# Mutating a nanobody against thioredoxin

Our target is thioredoxin from Methylobacterium.

Target sequence: MTIPSVTDATFQAEVLDTAAPVLLKLWAPWCGPCRAMNPVIEEVAAEYADEIAVRAANIEADPAIAERLAVRGIPLLVLFRDGAEVGRVSGVLSKTRVCVFIDGHLGSAE

Starting nanobody, numbered sequentially along its chain: QVQLVETGGGLVQPGGSLRLSCTASGFTDDYALMTWYRQAPGKQRELVAVIIWAGTDKNYTDSVRGRFTISRDNTKNMVYLQMNSLKPEDTAVYYCNVLGGKSWGQGTQVTVSS

Co-folded model of the target and the binder:
Amino acid sequence: MTIPSVTDATFQAEVLDTAAPVLLKLWAPWCGPCRAMNPVIEEVAAEYADEIAVRAANIEADPAIAERLAVRGIPLLVLFRDGAEVGRVSGVLSKTRVCVFIDGHLGSAE
Amino acid sequence: QVQLVETGGGLVQPGGSLRLSCTASGFTDDYALMTWYRQAPGKQRELVAVIIWAGTDKNYTDSVRGRFTISRDNTKNMVYLQMNSLKPEDTAVYYCNVLGGKSWGQGTQVTVSS
């Protein structure tokens, strides 16, 4: 239920070196819009549990992740597949918009 | 393209105040993080303060918390840094940028000296 955290130390193993695609949410504790996305991301994690891994990274605690991904704003969702970023989207999004984002990059009909 | 111009630096005595301004144009993302950084001679550039462009959510590095205030006026494309209770350790060139931005302005020099 809780979205697992990724740190500077675990990013390679938990985001890049994975068999499943990874949806990574970038956030900070002081970011109100990031908290508004929490229920949406939890619903997505539950719905896509057999298809993707969902992770979160706090850009204040782990700034190397933010630098590596050239994060310019939060909340940010980044989708990884086979060790590479395949897409990103920022802002406060509805569940439908997040699902369209995931499906558009992973070809859910396949 | 984002254009960033810093002003408002100067020479002040310890305990003094300055207000830095950053003109930001070409900006299109409401959720972008506008930042102030500083770089003292021989040191790495460090984050000082951050604010969400179209919001009020903000944070500060511990050494300036309670003394500095970041703010913005999006109707004028401005980000500000109010610096109170200045210390010699605050001496640096101050830069504004978007988080992760690779292009830097000239910065504005702040010197705190008796």
């Amino acid at each position: 239920m809780t979205i697992p955290s990724v740190t500077d130390a675990t990013f390679q193993a938990e985001v890049l070196d994975t068999a499943a695609p990874v949806l990574l949410k970038l956030w900070a504790p002081w970011c109100g819009p990031c908290r508004a996305m929490n229920p949406v991301i939890e619903e997505v994690a539950a719905e896509y549990a057999d298809e993707i891994a969902v992770r979160a990274a706090n850009i204040e605690a782990d700034p190397a992740i933010a630098e590596r991904l050239a994060v310019r704003g939060i909340p940010l969702l980044v989708l990884f597949r086979d060790g590479a970023e395949v897409g990103r989207v920022s802002g406060v999004l509805s569940k439908t918009r997040v699902c369209v984002f995931i499906d558009g990059h992973l070809g859910s009909a396949e | 393209q984002v254009q960033l111009v810093e002003t408002g630096g100067g020479l002040v005595q310890p305990g003094g105040s300055l207000r830095l301004s950053c003109t930001a144009s070409g900006f299109t993302d409401d959720y972008a993080l506008m930042t102030w950084y500083r770089q003292a001679p021989g040191k790495q550039r460090e984050l000082v303060a951050v604010i969400i462009w179209a919001g009020t959510d903000k944070n500060y590095t511990d050494s300036v918390r309670g003394r500095f205030t970041i703010s913005r006026d999006n109707t004028k494309n401005m980000v500000y840094l109010q610096m109170n209770s200045l210390k010699p350790e605050d001496t640096a060139v101050y830069y504004c940028n978007v988080l992760g931005g690779k292009s830097w302005g000239q910065g504005t020099q702040v010197t705190v000296s008796s």

Every structure and outcome here is a computed prediction, untested by experiment.

## G101N

We begin in the binder's CDR3 loop with G101N, and predicted binding is stronger. Gly101 only grazes the target's Arg72, and the same is true of Asn101, so the contacts don't explain the gain. Replacing a flexible glycine may help settle the loop. This mutant becomes our baseline, the design we build on and compare against.

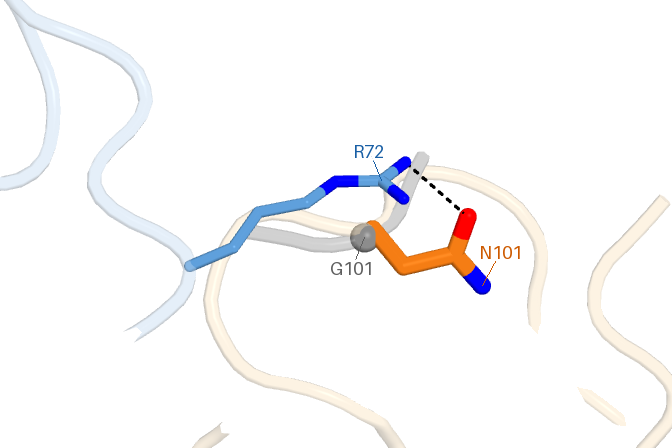
G101N beside the target's Arg72, with the old side chain in gray, the new one in orange and the target in blue. Throughout, dashed lines are the polar contacts of just the one model drawn; the discussion ignores those that don't recur across predictions.

## Y31W

In CDR1, Y31W leaves predicted binding about the same. The binder's Tyr31 lies against the target's Pro33, Pro75, Gly91 and Val92, and its backbone hydrogen-bonds to that of target Ile74. Tryptophan keeps all of this and also reaches target Ser90. Apparently either aromatic side chain covers this largely nonpolar patch adequately. We keep the tyrosine.

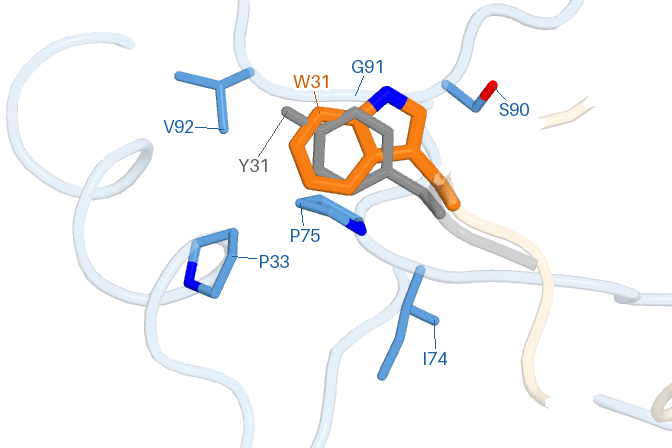
Y31W among the target's Pro33, Ile74, Pro75, Ser90, Gly91 and Val92.

## G100N

Back in CDR3, G100N strengthens predicted binding. Where Gly100 merely brushes the target's Val71 and Arg72, Asn100 hydrogen-bonds to the target backbone at Ala66 and Val71. Nearby, the binder's Val98 and Asn101 now settle against target Arg72.

An amide is a natural partner for exposed backbone, since it can both donate and accept hydrogen bonds. Here it plausibly anchors the loop and draws its neighbors in. We carry G100N forward.

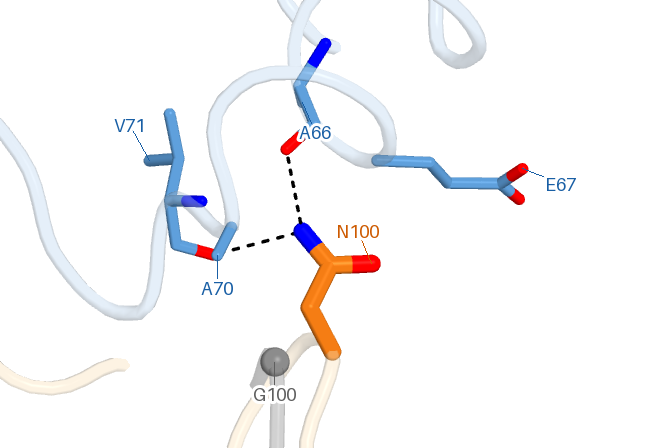
G100N with the target's Ala66, Glu67, Ala70 and Val71.

## K58I

With K58I, in CDR2, predicted binding is weaker. Lysine and isoleucine both make only glancing contact with the target's Trp30, so the interface offers no clear reason. A branched, nonpolar side chain may simply suit this spot on the nanobody less well. The baseline keeps Lys58.

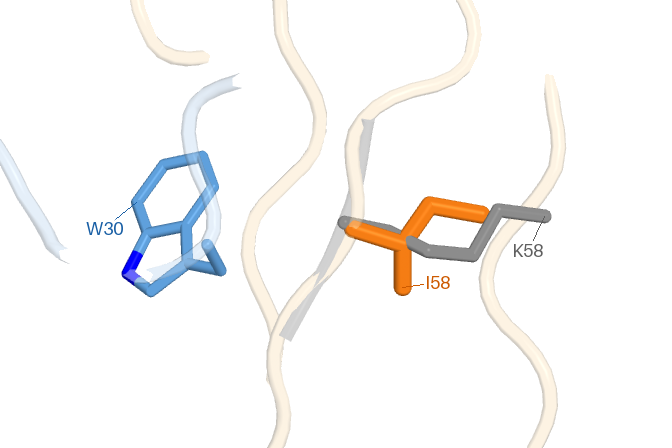
K58I near the target's Trp30.

## M34L

The CDR1 mutation M34L makes little difference to predicted binding. Neither methionine nor leucine touches the target consistently, and trading one medium-sized hydrophobic side chain for another probably leaves the loop much as it is. Met34 stays.

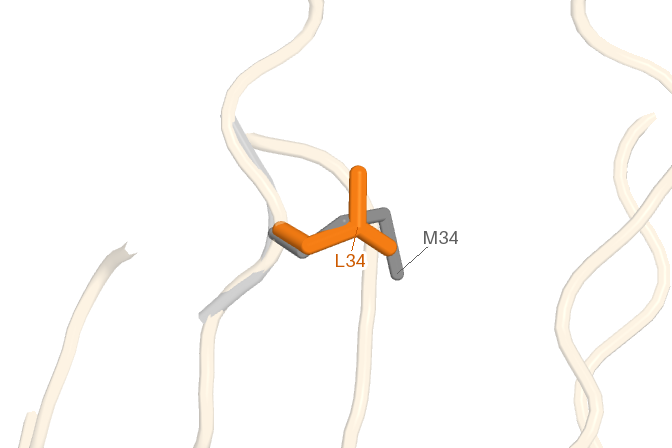
M34L, with no target residue near enough to draw.

## T28N

For T28N, also in CDR1, predicted binding is essentially unchanged. Both residues are small and polar, and neither makes a lasting contact with the target, so the new amide seems to have no partner there. We retain Thr28.

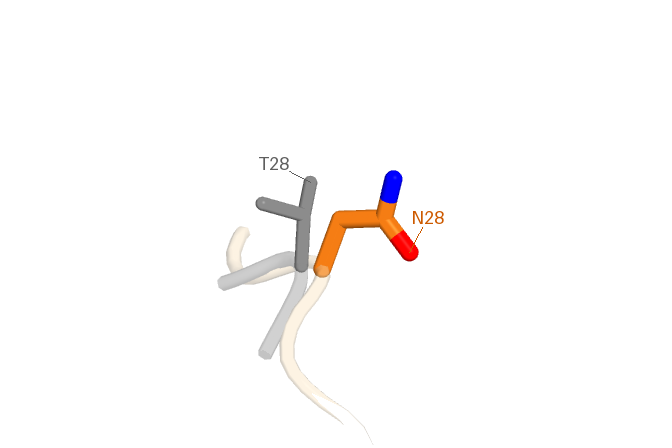
T28N, with no target residue within drawing range.

## L33F, D57S and N100S

Now we change all three loops at once, with L33F, D57S and N100S, and predicted binding is far weaker. In the baseline, the binder's Leu33 rests on the target's Trp30 and Ile74 and pairs backbone to backbone with target Arg72. Binder Asp57 leans on that same Trp30 and hydrogen-bonds to the backbone of target Gly32, while binder Asn100 holds the target backbone at Ala66 and Val71.

The mutant cannot be placed on the target with confidence, so we have no new contacts to read. Phenylalanine may be too bulky, and the serines too short to preserve those bonds, but we cannot separate their effects. None is kept.

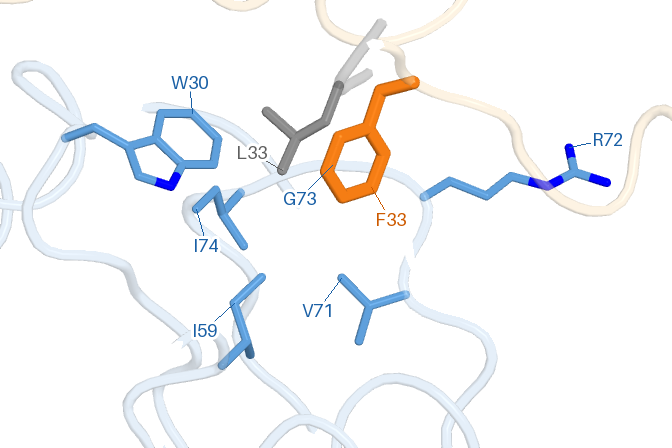
L33F with the target's Trp30, Ile59, Val71, Arg72, Gly73 and Ile74.

## Y31I, L99Y and N100Y

Combining Y31I in CDR1 with L99Y and N100Y in CDR3 makes predicted binding much weaker. Again, no reliable bound arrangement emerges. The binder gives up the ring that covers the target's Pro33, Ile74, Pro75, Gly91 and Val92, the leucine against target Arg72, and the amide that bonds to the target backbone. Lost packing in CDR1 and crowding in CDR3 could both contribute. The baseline stands.

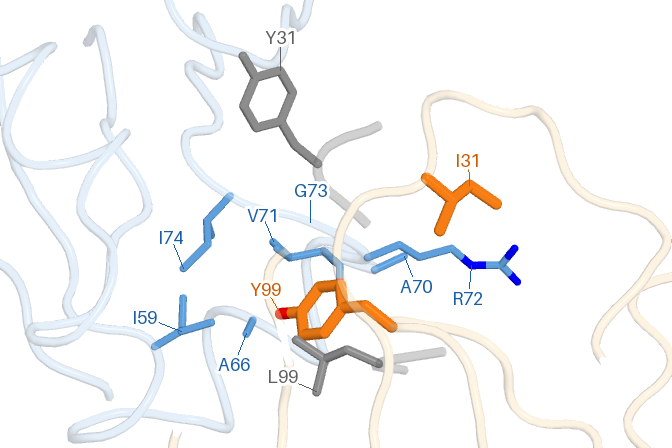
Y31I and L99Y, with the mutant laid onto the baseline's pose, near the target's Ile59, Ala66 and Ala70 through Ile74.

## D57V

A single CDR2 mutation, D57V, weakens predicted binding sharply. Valine sits against the target's Trp30 and Pro33, but its side chain cannot make aspartate's hydrogen bond to the backbone of target Gly32. The damage also spreads: the binder's Tyr31 loses contact with target Pro33, and its Ile52 comes away from target Trp30 and Pro33. This suggests that Asp57 helps seat the hydrophobic residues around it, and we keep it.

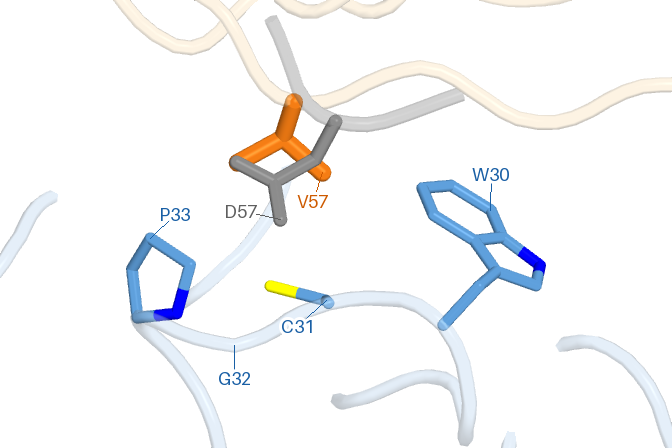
D57V beside the target's Trp30, Cys31, Gly32 and Pro33.

## N100Y

What about N100Y on its own? Predicted binding is weaker. The tyrosine spreads over the target's Ala66, Glu67, Ala70 and Val71, but asparagine's hydrogen bonds to the backbone disappear, and the binder's Leu99 no longer packs against target Arg72. Broader contact seems a poor exchange for well-placed polar bonds here. Asn100 remains.

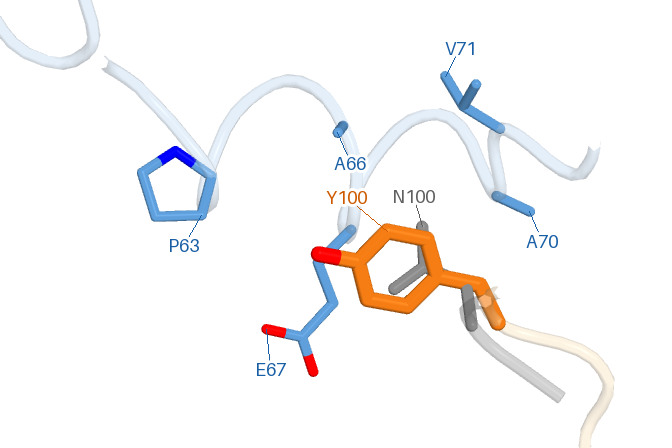
N100Y with the target's Pro63, Ala66, Glu67, Ala70 and Val71.

## L33P

The CDR1 mutant L33P has far weaker predicted binding. Its position on the target is too uncertain to interpret, but chemistry offers a likely reason. Proline has no backbone NH and restricts the shape of the chain, which could disrupt Leu33's backbone hydrogen bond with the target's Arg72. It also lacks leucine's reach toward target Trp30 and Ile74. We stay with leucine.

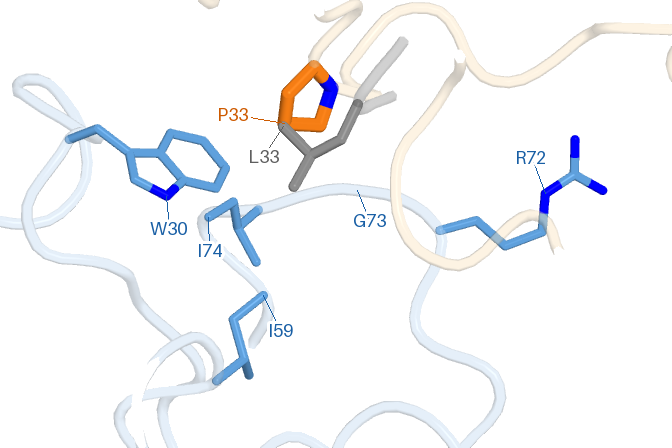
L33P with the target's Trp30, Ile59, Arg72, Gly73 and Ile74.

## D57E

D57E lengthens the acidic side chain in CDR2 by one carbon, and predicted binding weakens. Glutamate lies along the target's Trp30, Gly32 and Pro33, yet loses the hydrogen bond to the Gly32 backbone. The setback is smaller than with valine, but charge alone appears insufficient: the bond probably depends on aspartate's particular length. Asp57 is retained.

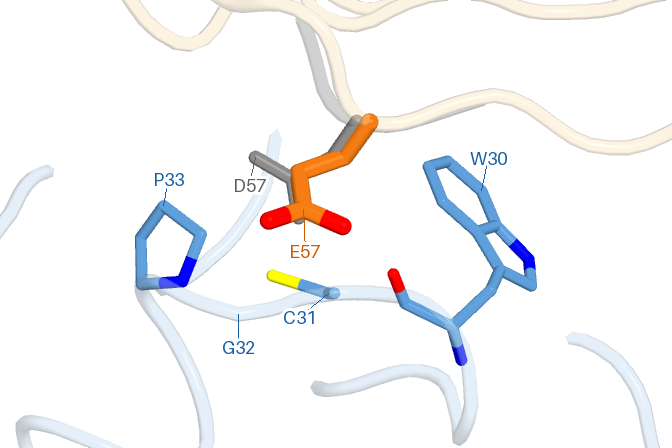
D57E next to the target's Trp30, Cys31, Gly32 and Pro33.

## G55F, T56P and K58T

Together, the CDR2 mutations G55F, T56P and K58T give stronger predicted binding. Gly55 has no consistent contact, whereas Phe55 rests against the target's Pro33, and aromatic rings often pair well with proline. Binder position 56 makes no lasting contact before or after, and Thr58, like the lysine, only skims target Trp30. Elsewhere, the binder's Tyr31 gains a hydrogen bond to the backbone of target Val92, while its Asp29 loses one to target Ser90.

The new ring is a tempting explanation, but Pro56 might also stiffen the loop, and no mutant isolates any of the three. All enter the baseline together.

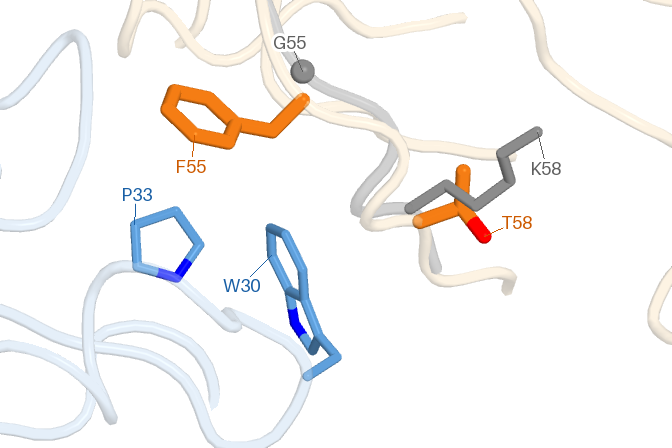
G55F and K58T with the target's Trp30 and Pro33.

## D29R, Y31K and L99K

D29R, Y31K and L99K add positive charge to CDR1 and CDR3, and predicted binding becomes far weaker. The nanobody adopts a different pose. Its Asp29 lightly touches the target's Ser90 in the baseline, but Arg29 finds no regular partner. Binder Lys31 loses tyrosine's packing and hydrogen bonds, and only grazes target Glu47 and Lys95.

Binder Lys99 leaves target Arg72 to lie against the target's Glu47 and Tyr48, forming salt bridges with its Glu51 and Asp103. Those ion pairs apparently cannot make up for the original interface, and we discard all three mutations.

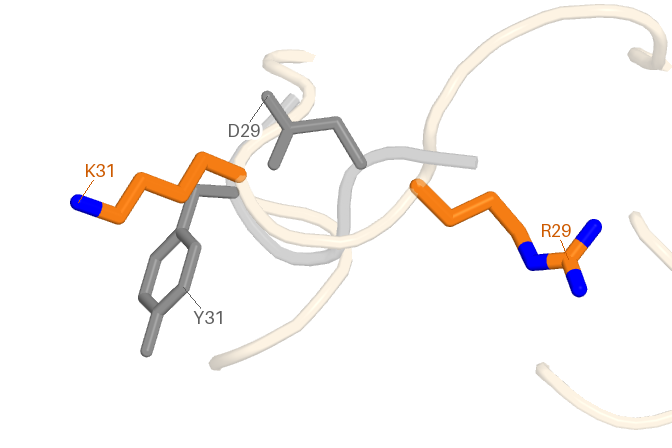
Y31K and D29R, with the old binder laid onto the new pose and no target residue close enough to draw.

## F55I, D57L and V98Q

With F55I and D57L in CDR2 and V98Q in CDR3, predicted binding is much weaker. The binder's Ile55 hardly reaches target Pro33, where phenylalanine packs in the baseline. Leu57 contacts the target's Trp30, Cys31 and Pro33 but forfeits the bond to its Gly32 backbone. Binder Gln98 keeps valine's contact with target Arg72 and adds a hydrogen bond to that residue's backbone.

Meanwhile, the binder's Tyr31 loses its packing on target Pro33 and Val92, along with its bond to Val92. The resemblance to D57V casts suspicion on D57L, though the other mutations may contribute. We adopt none of them.

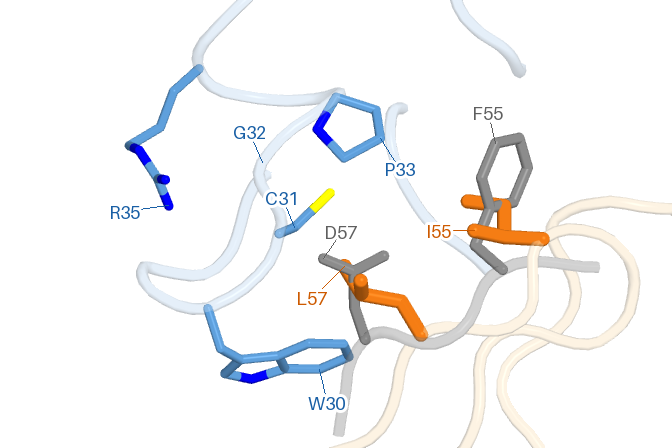
D57L and F55I with the target's Trp30, Cys31, Gly32, Pro33 and Arg35.

## A32S

After A32S in CDR1, predicted binding holds roughly level. Alanine and serine alike only brush the target's Arg72 and Gly73, and the added hydroxyl gains no hydrogen bond with the target. Ala32 stays in the baseline.

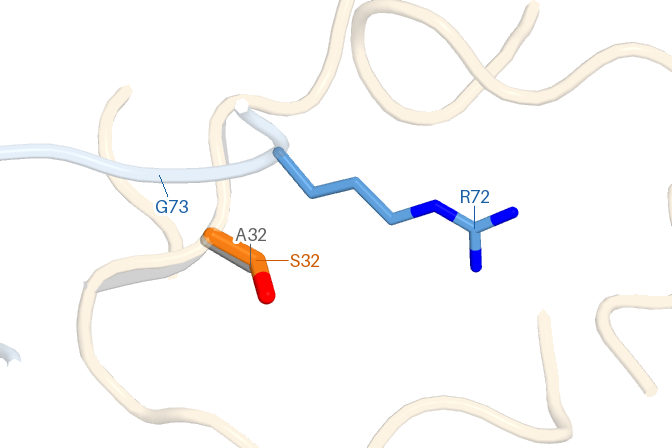
A32S near the target's Arg72 and Gly73.

## V50Y

V50Y, in CDR2, yields weaker predicted binding. Both valine and tyrosine pack against the target's Trp30, so the contacts leave the difference unexplained. The larger ring may be harder to accommodate beside that tryptophan. We keep Val50.

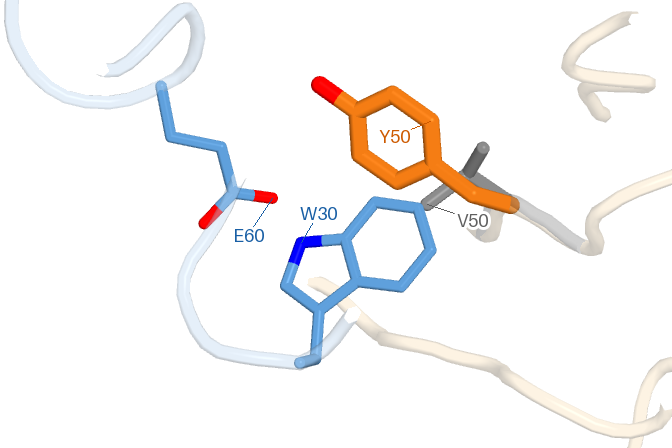
V50Y beside the target's Trp30 and Glu60.

## G55F, T56P, K58T, G100N and G101N together

Our best design carries these five mutations, and its predicted binding is far stronger than that of the starting nanobody, with a confidently modelled interface.

Final sequence: QVQLVETGGGLVQPGGSLRLSCTASGFTDDYALMTWYRQAPGKQRELVAVIIWAFPDTNYTDSVRGRFTISRDNTKNMVYLQMNSLKPEDTAVYYCNVLNNKSWGQGTQVTVSS

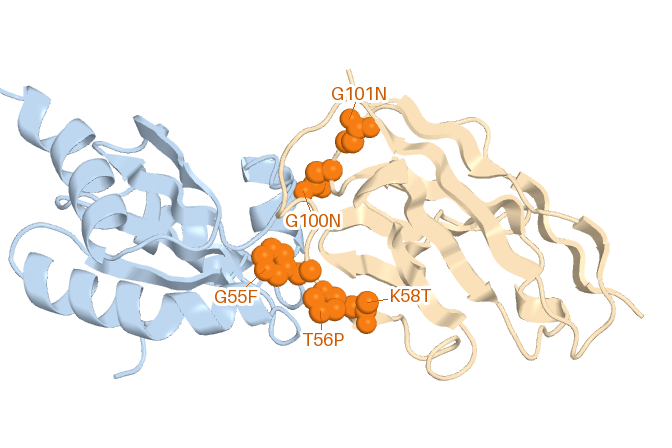
The whole final complex, with the target in pale blue, the binder in pale orange and the side chains that differ from the start as orange spheres.

So what does this thioredoxin want from a binder? In CDR1, the predictions favor an aromatic residue at 31, either tyrosine or tryptophan, over the target's Pro33, Pro75, Gly91 and Val92. They favor leucine at 33, against target Trp30, Gly73 and Ile74. These two binder positions also pair their backbones with the target's, at Ile74 and Arg72 respectively.

In CDR2, they favor hydrophobic cover around the target's Trp30 to Pro33: a compact Val50, then Ile52, and Phe55 in the company of Pro56 and Thr58. Polar residues complete that surface, with binder Asp57 bonding to the backbone of target Gly32 and binder Asn59 to target Glu60. Ile52 and Asn59 are never varied, so their case rests on contacts alone.

In CDR3, they favor asparagine at both 100 and 101. The first bonds to the target backbone at Ala66 and Val71, and the second, in the final model, to target Arg72, against which the binder's Val98 and Leu99 also pack.

The predictions argue against proline at binder position 33, tyrosine at 50 or 100, isoleucine at 58, and positive charges placed together at 29, 31 and 99. They also disfavor a nonpolar or longer side chain at 57. Where a short polar side chain already bonds to this target's backbone, they favor keeping that bond and adding packing around it.